User: The target is a bacterial DUF4936 family protein.

Target sequence: MNIYHVWCNLKESRRDLEFAENVRALMEFLVKSGDMSAWRLTRRKLGFGPNELGEFHITMEFPSLVELEKTFGDMARRSGELEELHRKVFVMVTDFRSGLSRDFPDKERSG

Starting nanobody sequence: QVQLVESGGGLVQPGRSLRLSCAASGYTGIPILMAWYRQAPGKQRELVASISLLGTITYADSVKGRFTISRDNGKNTVYLQMNSLKPEDTAVYYCNVDVQPYWGQGTQVTVSS

Backbone model:
Amino acid sequence: MNIYHVWCNLKESRRDLEFAENVRALMEFLVKSGDMSAWRLTRRKLGFGPNELGEFHITMEFPSLVELEKTFGDMARRSGELEELHRKVFVMVTDFRSGLSRDFPDKERSG
Amino acid sequence: QVQLVESGGGLVQPGRSLRLSCAASGYTGIPILMAWYRQAPGKQRELVASISLLGTITYADSVKGRFTISRDNGKNTVYLQMNSLKPEDTAVYYCNVDVQPYWGQGTQVTVSS
């Protein structure tokens, strides 16, 4: 499984529940499209974590890089409903960081 | 955070060519998707072209056959070769990486006789 990570802070911390609903709406739209397998939104607990990463963490799971690239391409085209869902999330955030990881060990290396 | 610097715009006559460049700094790793957008006065920003790490390229219908997108992964740089320019290509051109909420200042392209 390939996992795309986003860390961010909110421009306005009091809007945290609105942010969570906007993230849910975007992610459920992407799951319904069939390319994204799963997602999760978490928030830093008890201040634990690296200082350079934001307090909110989004994970997005994709079976392969093909599905990931299709999802990015769809968002990049700025189609009607997806554009609005994407905008509603990303106008709220600051300190955006991203990363990509995969399941380990790699399946082809398991005997 | 990502910083994006577009360059290569200018004032040119119809039928001429320009080459745009955009360098992405502060990005760890290689962008999965690099893209060019443009925004004309009074209009919304629109996708012009995109190129993925896996080699998938997309063009807006209005630029197919005239524009060529490419990328240099060693420099995290995306290029847009614009041939056979038309007045309707007049816009500020912006690049973007991985659909992130960061934009540069853009580079102005003006096509006028």

All structures and binding outcomes here are computed predictions, not measurements.

Does Q100N+P101L+Y102W make this nanobody a weaker binder?

Reply: Yes, it is predicted to be weaker, so the starting design stays. Binder Q100 and Y102 originally both rest against target F96, and hydrogen bond to target S98 and the F96 backbone, respectively. The mutant loses all of this, while L101 shifts from target F96 toward H86 and V91. New hydrogen bonds to target R78 apparently do not compensate.

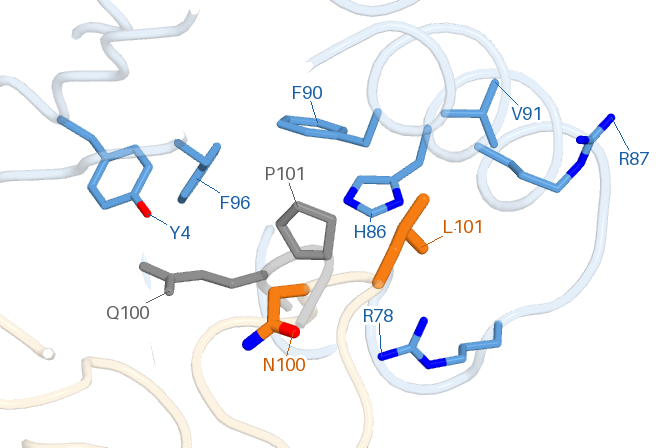
P101L and Q100N near target R78, H86, F90 and F96, with old side chains gray, new ones orange and target residues blue. In every panel, a dashed line is a polar contact in that particular model; some don't hold up in repeat predictions, and the text doesn't count them.

User: If V99T+Q100G were the only difference from the starting design, would binding remain the same?

Reply: No, it is expected to decrease. Binder T99 keeps valine's contacts with target F72, M75 and A76 and adds a backbone hydrogen bond to H86. Binder G100, having no side chain, gives up target F96 and S98. Either that loss or a hydroxyl in a largely nonpolar site could be responsible.

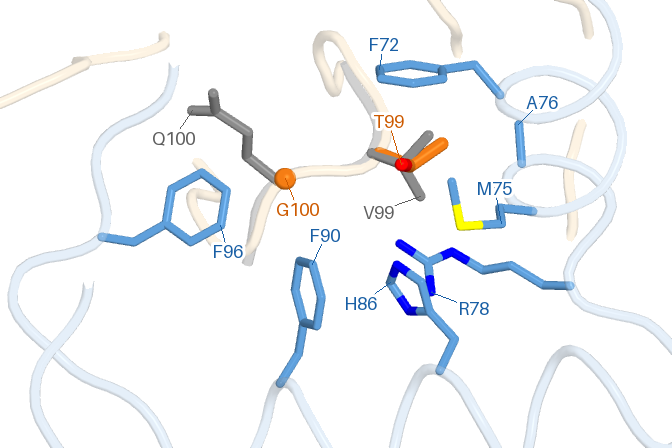
V99T and Q100G with target F72, M75, A76, H86 and F96.

User: Would S52T+P101K compromise the binder's hold on the target?

Reply: Yes, the predicted hold is far weaker. Binder T52 meets target E69 much as serine does, so suspicion falls on K101. It still touches target F90, but leaves F96 and brings a positive charge close to target K11. Its neighbors Q100 and Y102 also lose their hydrogen bonds to the target.

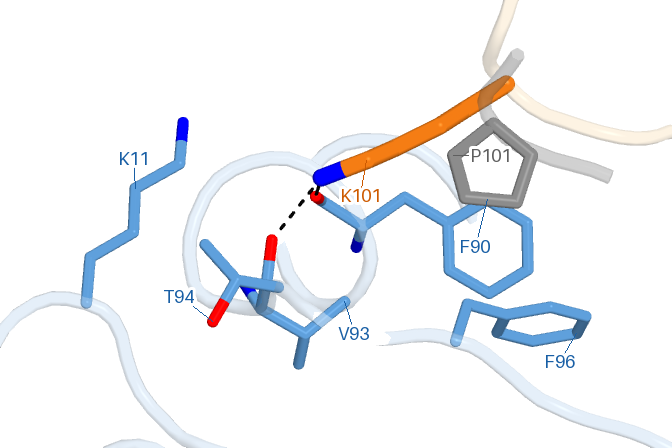
P101K with target K11, F90 and F96.

User: Does I32W+L33I+V99I disrupt association with the target?

Reply: No, modelled association improves, and this mutant becomes the best design so far. In CDR1, W32 retains target L68, E69 and F72, while its larger ring reaches target L100 and it gains a hydrogen bond to E69. Binder I33 stays against target F72. In CDR3, I99 trades target F72 for R78 and H86, keeping M75 and A76. Binder Y27, T28 and N96 also pick up target F96, R97 and R78, respectively. Fuller packing plausibly helps, though no single substitution can take the credit.

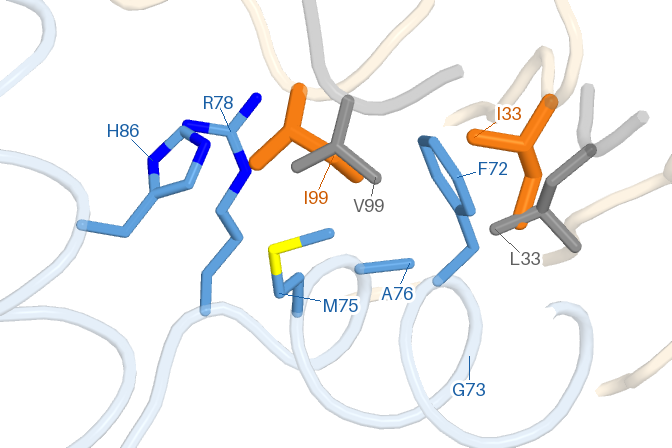
V99I and L33I with target F72, M75, A76, R78 and H86.

User: Compare the S52R+Q100E mutant with that new best design: which binds more tightly?

Reply: The best design so far, by a wide predicted margin. There, binder S52 hydrogen bonds to target E69, and the Q100 backbone to target R78. The new charges look complementary to those partners, but the mutant cannot be placed reliably on the target, so contacts offer no explanation.

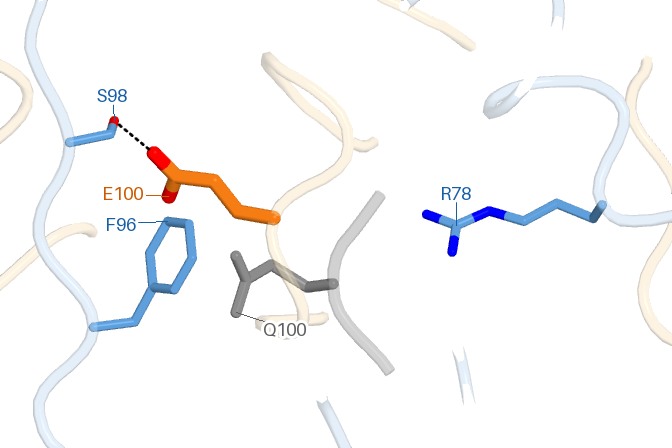
Q100E with target R78, F96 and S98.

User: After I33Y+N96R+Q100M, how well does the nanobody bind?

Reply: Far less well, according to the prediction. Binder Y33 spreads over target F72, G73 and A76, and M100 meets target F96. However, R96 replaces a hydrogen bond to target R78 with a positive charge beside that arginine, and framework Y37 loses its grip on R78. Charge repulsion is a plausible cause.

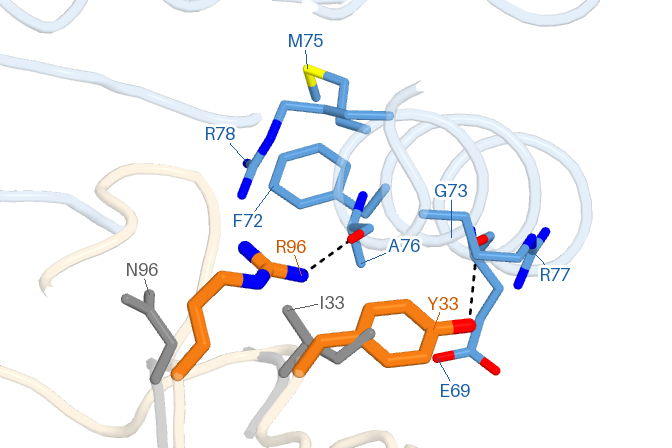
I33Y and N96R with target E69, F72, A76 and R78.

User: Does T28D+T56Q+I99D make it a weaker binder?

Reply: Yes, it is predicted to be much weaker, with no trustworthy bound arrangement. In the best design so far, T28 lies against target R97, T56 hydrogen bonds to target E69, and I99 nestles by target M75 and A76. Burying aspartate in that last site would probably be costly, but this is only a chemical inference.

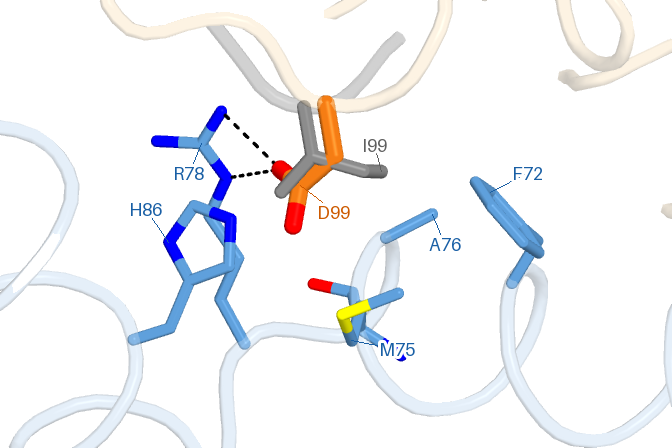
I99D with target M75, A76, R78 and H86.

User: If Y27L+I99V were the only change, would binding stay the same?

Reply: No, computed binding falls sharply. Binder L27 fails to keep the aromatic ring's contact with target F96, and the shorter V99 no longer reaches target R78. Binder Q100 moves onto target F96 but loses its backbone bond to R78. Both substitutions sound mild, yet each removes packing.

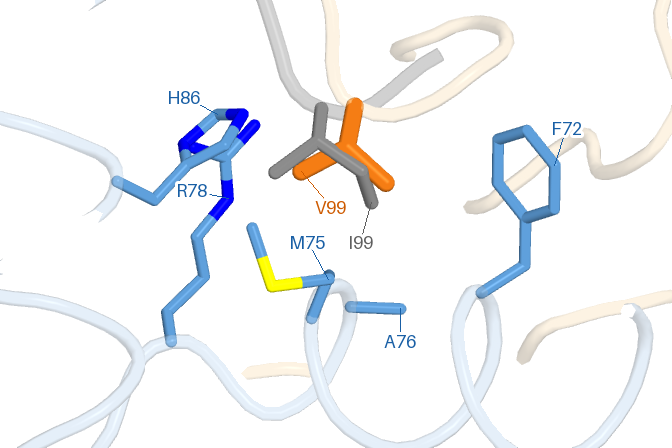
I99V with target M75, A76, R78 and H86.

User: Would Y27F+L54N+Y102Q loosen the hold?

Reply: Unlikely; the predicted hold is about the same, and the substitutions are not carried forward. Binder F27 still lies against target F96, suggesting that the tyrosine hydroxyl is dispensable. In CDR2, N54 only grazes target L65 and E69, where leucine packs, and position 102 has little contact to lose. The hydrogen bonds from binder Y37 and N96 to target R78 also vanish without evident net cost.

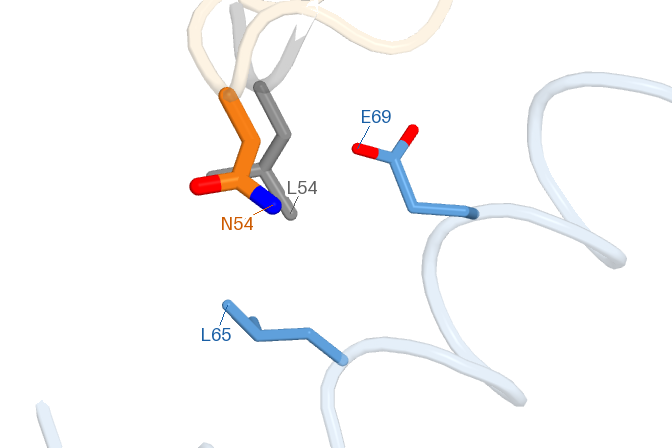
L54N with target L65 and E69.

User: Does Q100M+Y102F disrupt association?

Reply: No, association is predicted to strengthen, making this the best design so far. Binder M100 keeps the backbone hydrogen bond to target R78 and lays its flexible, nonpolar side chain against target F96. Binder F102 makes no lasting contact, where tyrosine only brushes target K11 and V93. The contacts point to methionine, although the two substitutions are not separated.

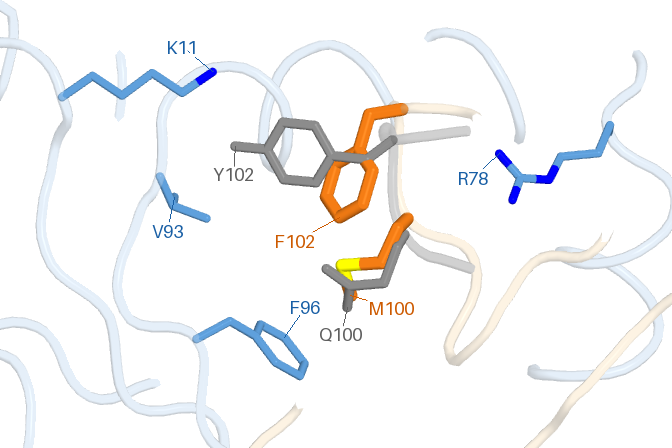
Q100M and Y102F with target K11, R78, V93 and F96.

User: Which binds more tightly, the T28L+W32I+I99V mutant or this updated design?

Reply: The best design so far is predicted to bind far more tightly. Binder L28 lets go of target R97, and V99 of target R78. Binder I32 touches target Y4 but lacks tryptophan's reach to target L100 and its hydrogen bond to E69. With binder Y27 also leaving target F96, the damage may be spread over several sites.

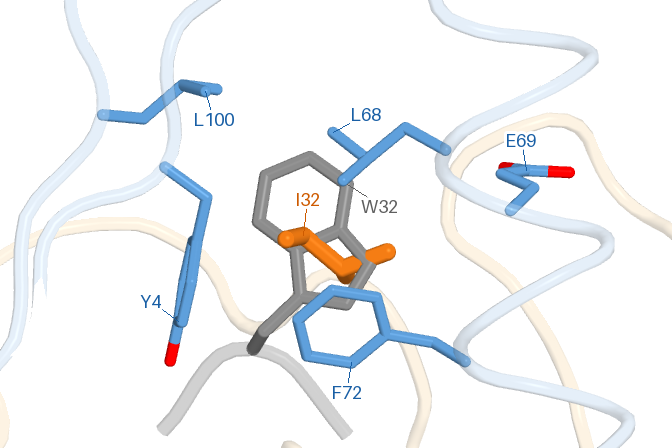
W32I with target Y4, L68, E69, F72 and L100.

User: How well does it bind after L54F+D98V?

Reply: Less well than before, in the prediction. Binder F54 keeps target L65 but loses E69. Binder D98 only skims the target, whereas V98 settles on target M75 and A76, and neighboring I99 loses M75 while gaining target F96. The added nonpolar side chain may be displacing a well-placed one.

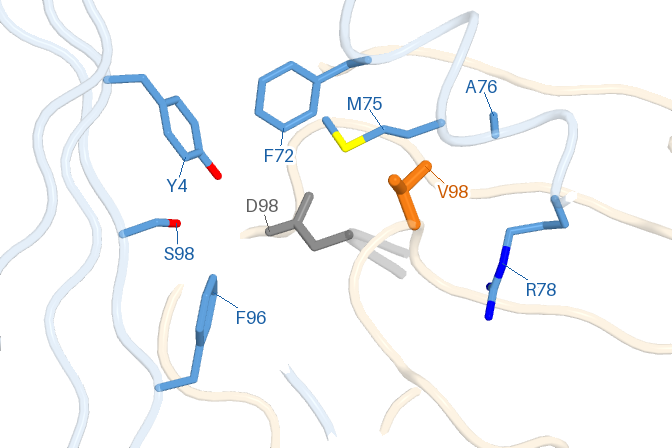
D98V with target F72, M75, A76 and F96.

User: Does Y27H+I33F+I99A weaken the binder?

Reply: Yes, modelled binding is weaker. Binder F33 adds target A76 to its contact with F72, but H27 comes away from target F96. The small A99 gains backbone hydrogen bonds to target R78 and H86 while losing packing against A76 and H86. The gains seem insufficient to replace the lost side-chain contacts.

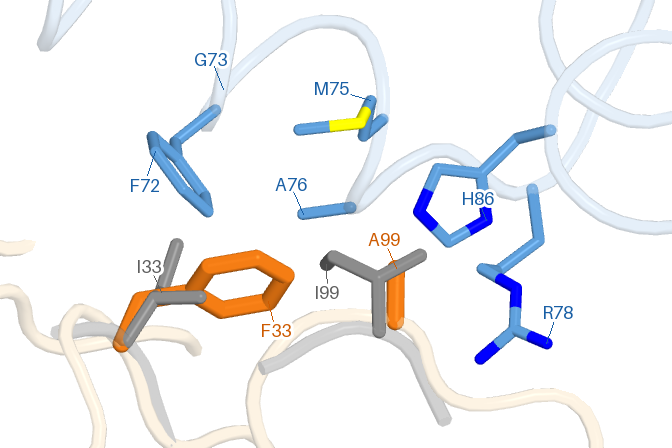
I99A and I33F with target F72, M75, A76, R78 and H86.

User: With N96Q+M100K as the only difference, would binding remain the same?

Reply: No, a large decrease is predicted. The longer binder Q96 loses asparagine's hydrogen bond to target R78. Binder K100 stays on target F96 and bonds to S98, but gives up its backbone bond to R78. In CDR1, contacts with target F96, R97 and L100 disappear too, so the effect may extend beyond the altered loop.

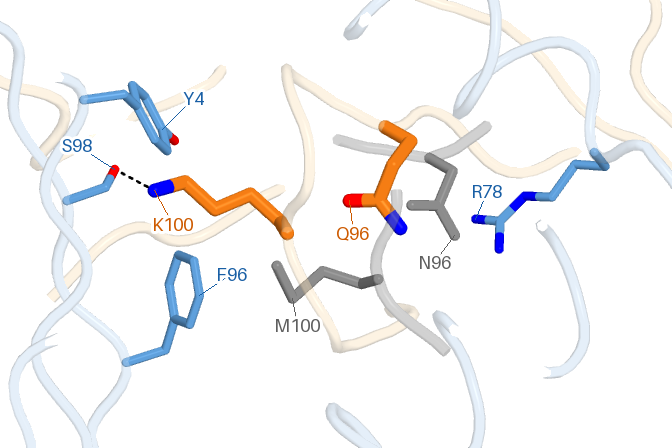
M100K and N96Q with target Y4, R78, F96 and S98.

User: Would I99P+M100F+P101G compromise the hold?

Reply: Yes, the computed hold suffers badly. Binder P99 abandons isoleucine's site at target M75, A76, R78 and H86 for F90 and F96. Binder F100 retains only the backbone bond to target R78, and G101 loses proline's packing against target F90 and V91. Moving a rigid proline and introducing a flexible glycine probably reshapes CDR3.

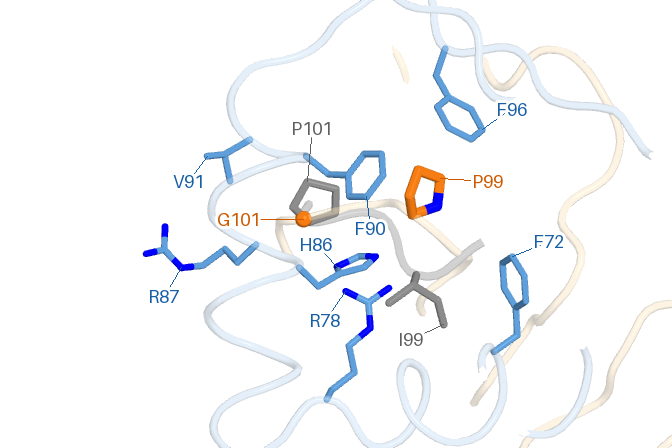
I99P and P101G with target R78, H86, F90, V91 and F96.

User: Does W32I+I33L+I99T disrupt association?

Reply: Yes, predicted association is strongly disrupted. Binder L33 keeps target F72, but I32 loses target E69 and L100 while gaining Y4. Binder T99 bonds through its backbone to target H86, yet no longer packs against it or R78. Binder Y27 and P101 also lose target F96 and V91, respectively. Smaller side chains at 32 and 99 again appear to fit less fully.

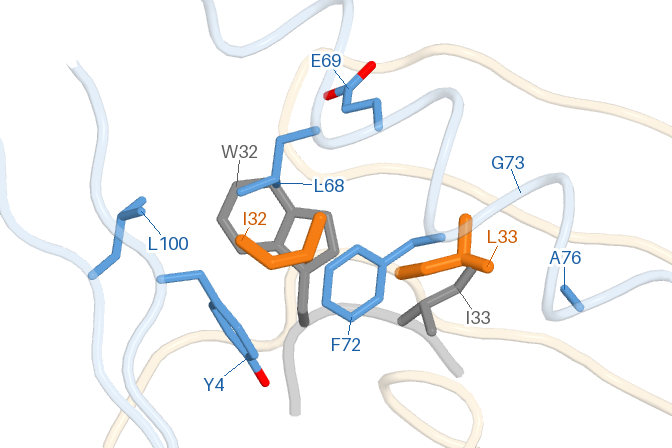
W32I and I33L with target Y4, L68, E69, F72 and L100.

User: Compare I33L+I99P+M100G with the best design so far: which binds more tightly?

Reply: The best design so far, and the predicted gap is large. Binder L33 still meets target F72. This time P99 stays by target M75 and A76, though it loses R78, and G100 keeps its backbone bond to target R78 but has nothing to lay against F96. That bond alone seems unable to sustain the loop's fit.

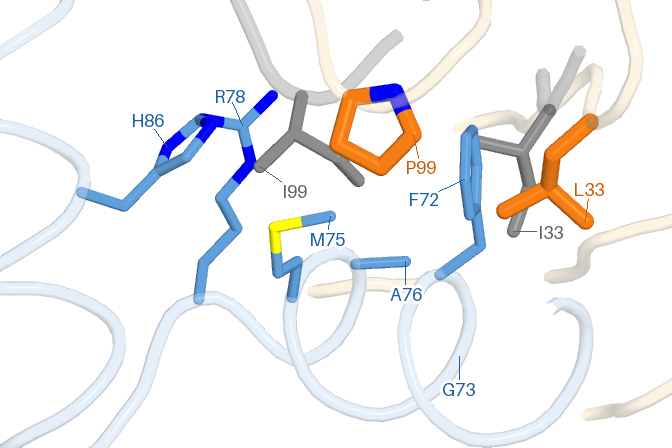
I99P and I33L with target F72, M75, A76, R78 and H86.

User: After I33E+D98E, how well does it bind?

Reply: Predicted binding is about as good as before, so the best design so far stands. Binder E33 still rests on target F72, though near the like charge of target E69. The longer binder E98 hydrogen bonds to target Y4 and S98 and lies against F96, all of which aspartate merely grazes. Binder I99 loses target R78. Gains and penalties may cancel.

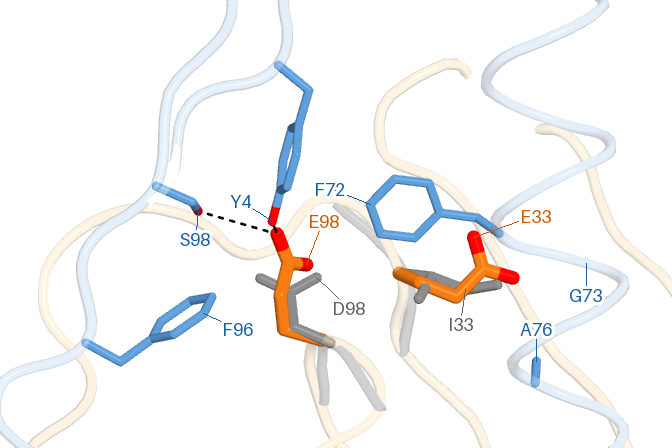
D98E and I33E with target Y4, F72, F96 and S98.

User: Which design is best overall, and what does this target want from a binder?

Reply: The best carries I32W+L33I+V99I+Q100M+Y102F and is predicted to bind far better than the start, with a confidently modelled interface.

Final sequence: QVQLVESGGGLVQPGRSLRLSCAASGYTGIPWIMAWYRQAPGKQRELVASISLLGTITYADSVKGRFTISRDNGKNTVYLQMNSLKPEDTAVYYCNVDIMPFWGQGTQVTVSS

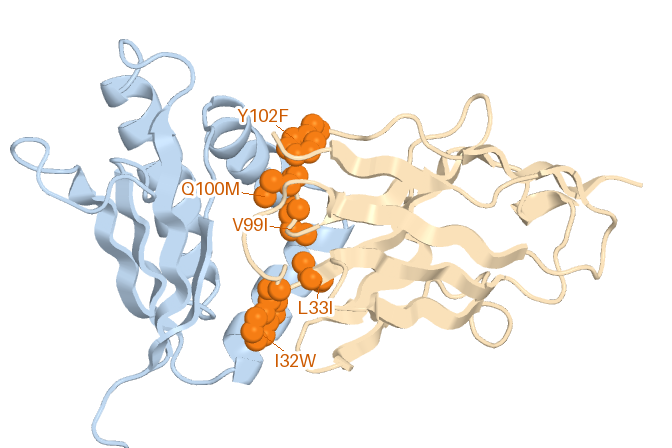
The whole final complex, with the target pale blue, the binder pale orange and side chains that differ from the start as orange spheres.

The predictions favor broad nonpolar packing from CDR1 and CDR3, although each positional preference is inferred from combined substitutions. In CDR1, that means tryptophan at 32, spanning target L68, E69, F72 and L100, and tyrosine or phenylalanine at 27 against target F96. Position 33 covers target F72 and appears less selective.

In CDR3, they favor isoleucine at 99 against target M75, A76, R78 and H86, methionine at 100 on target F96, and proline at 101 on target F90 and V91. Small, neutral polar residues complete the interface: binder S52 and T56 at target E69, and binder N96 at target R78, which framework Y37 and W103 also contact. Binder positions 54, 98 and 102 tolerate some changes.

The predictions argue against positive charges beside target R78 or K11, shrinking binder residue 32, putting a smaller, polar or proline residue at 99, and placing glycine at 100 or 101. Above all, they favor keeping the nonpolar packing over trading it for extra hydrogen bonds.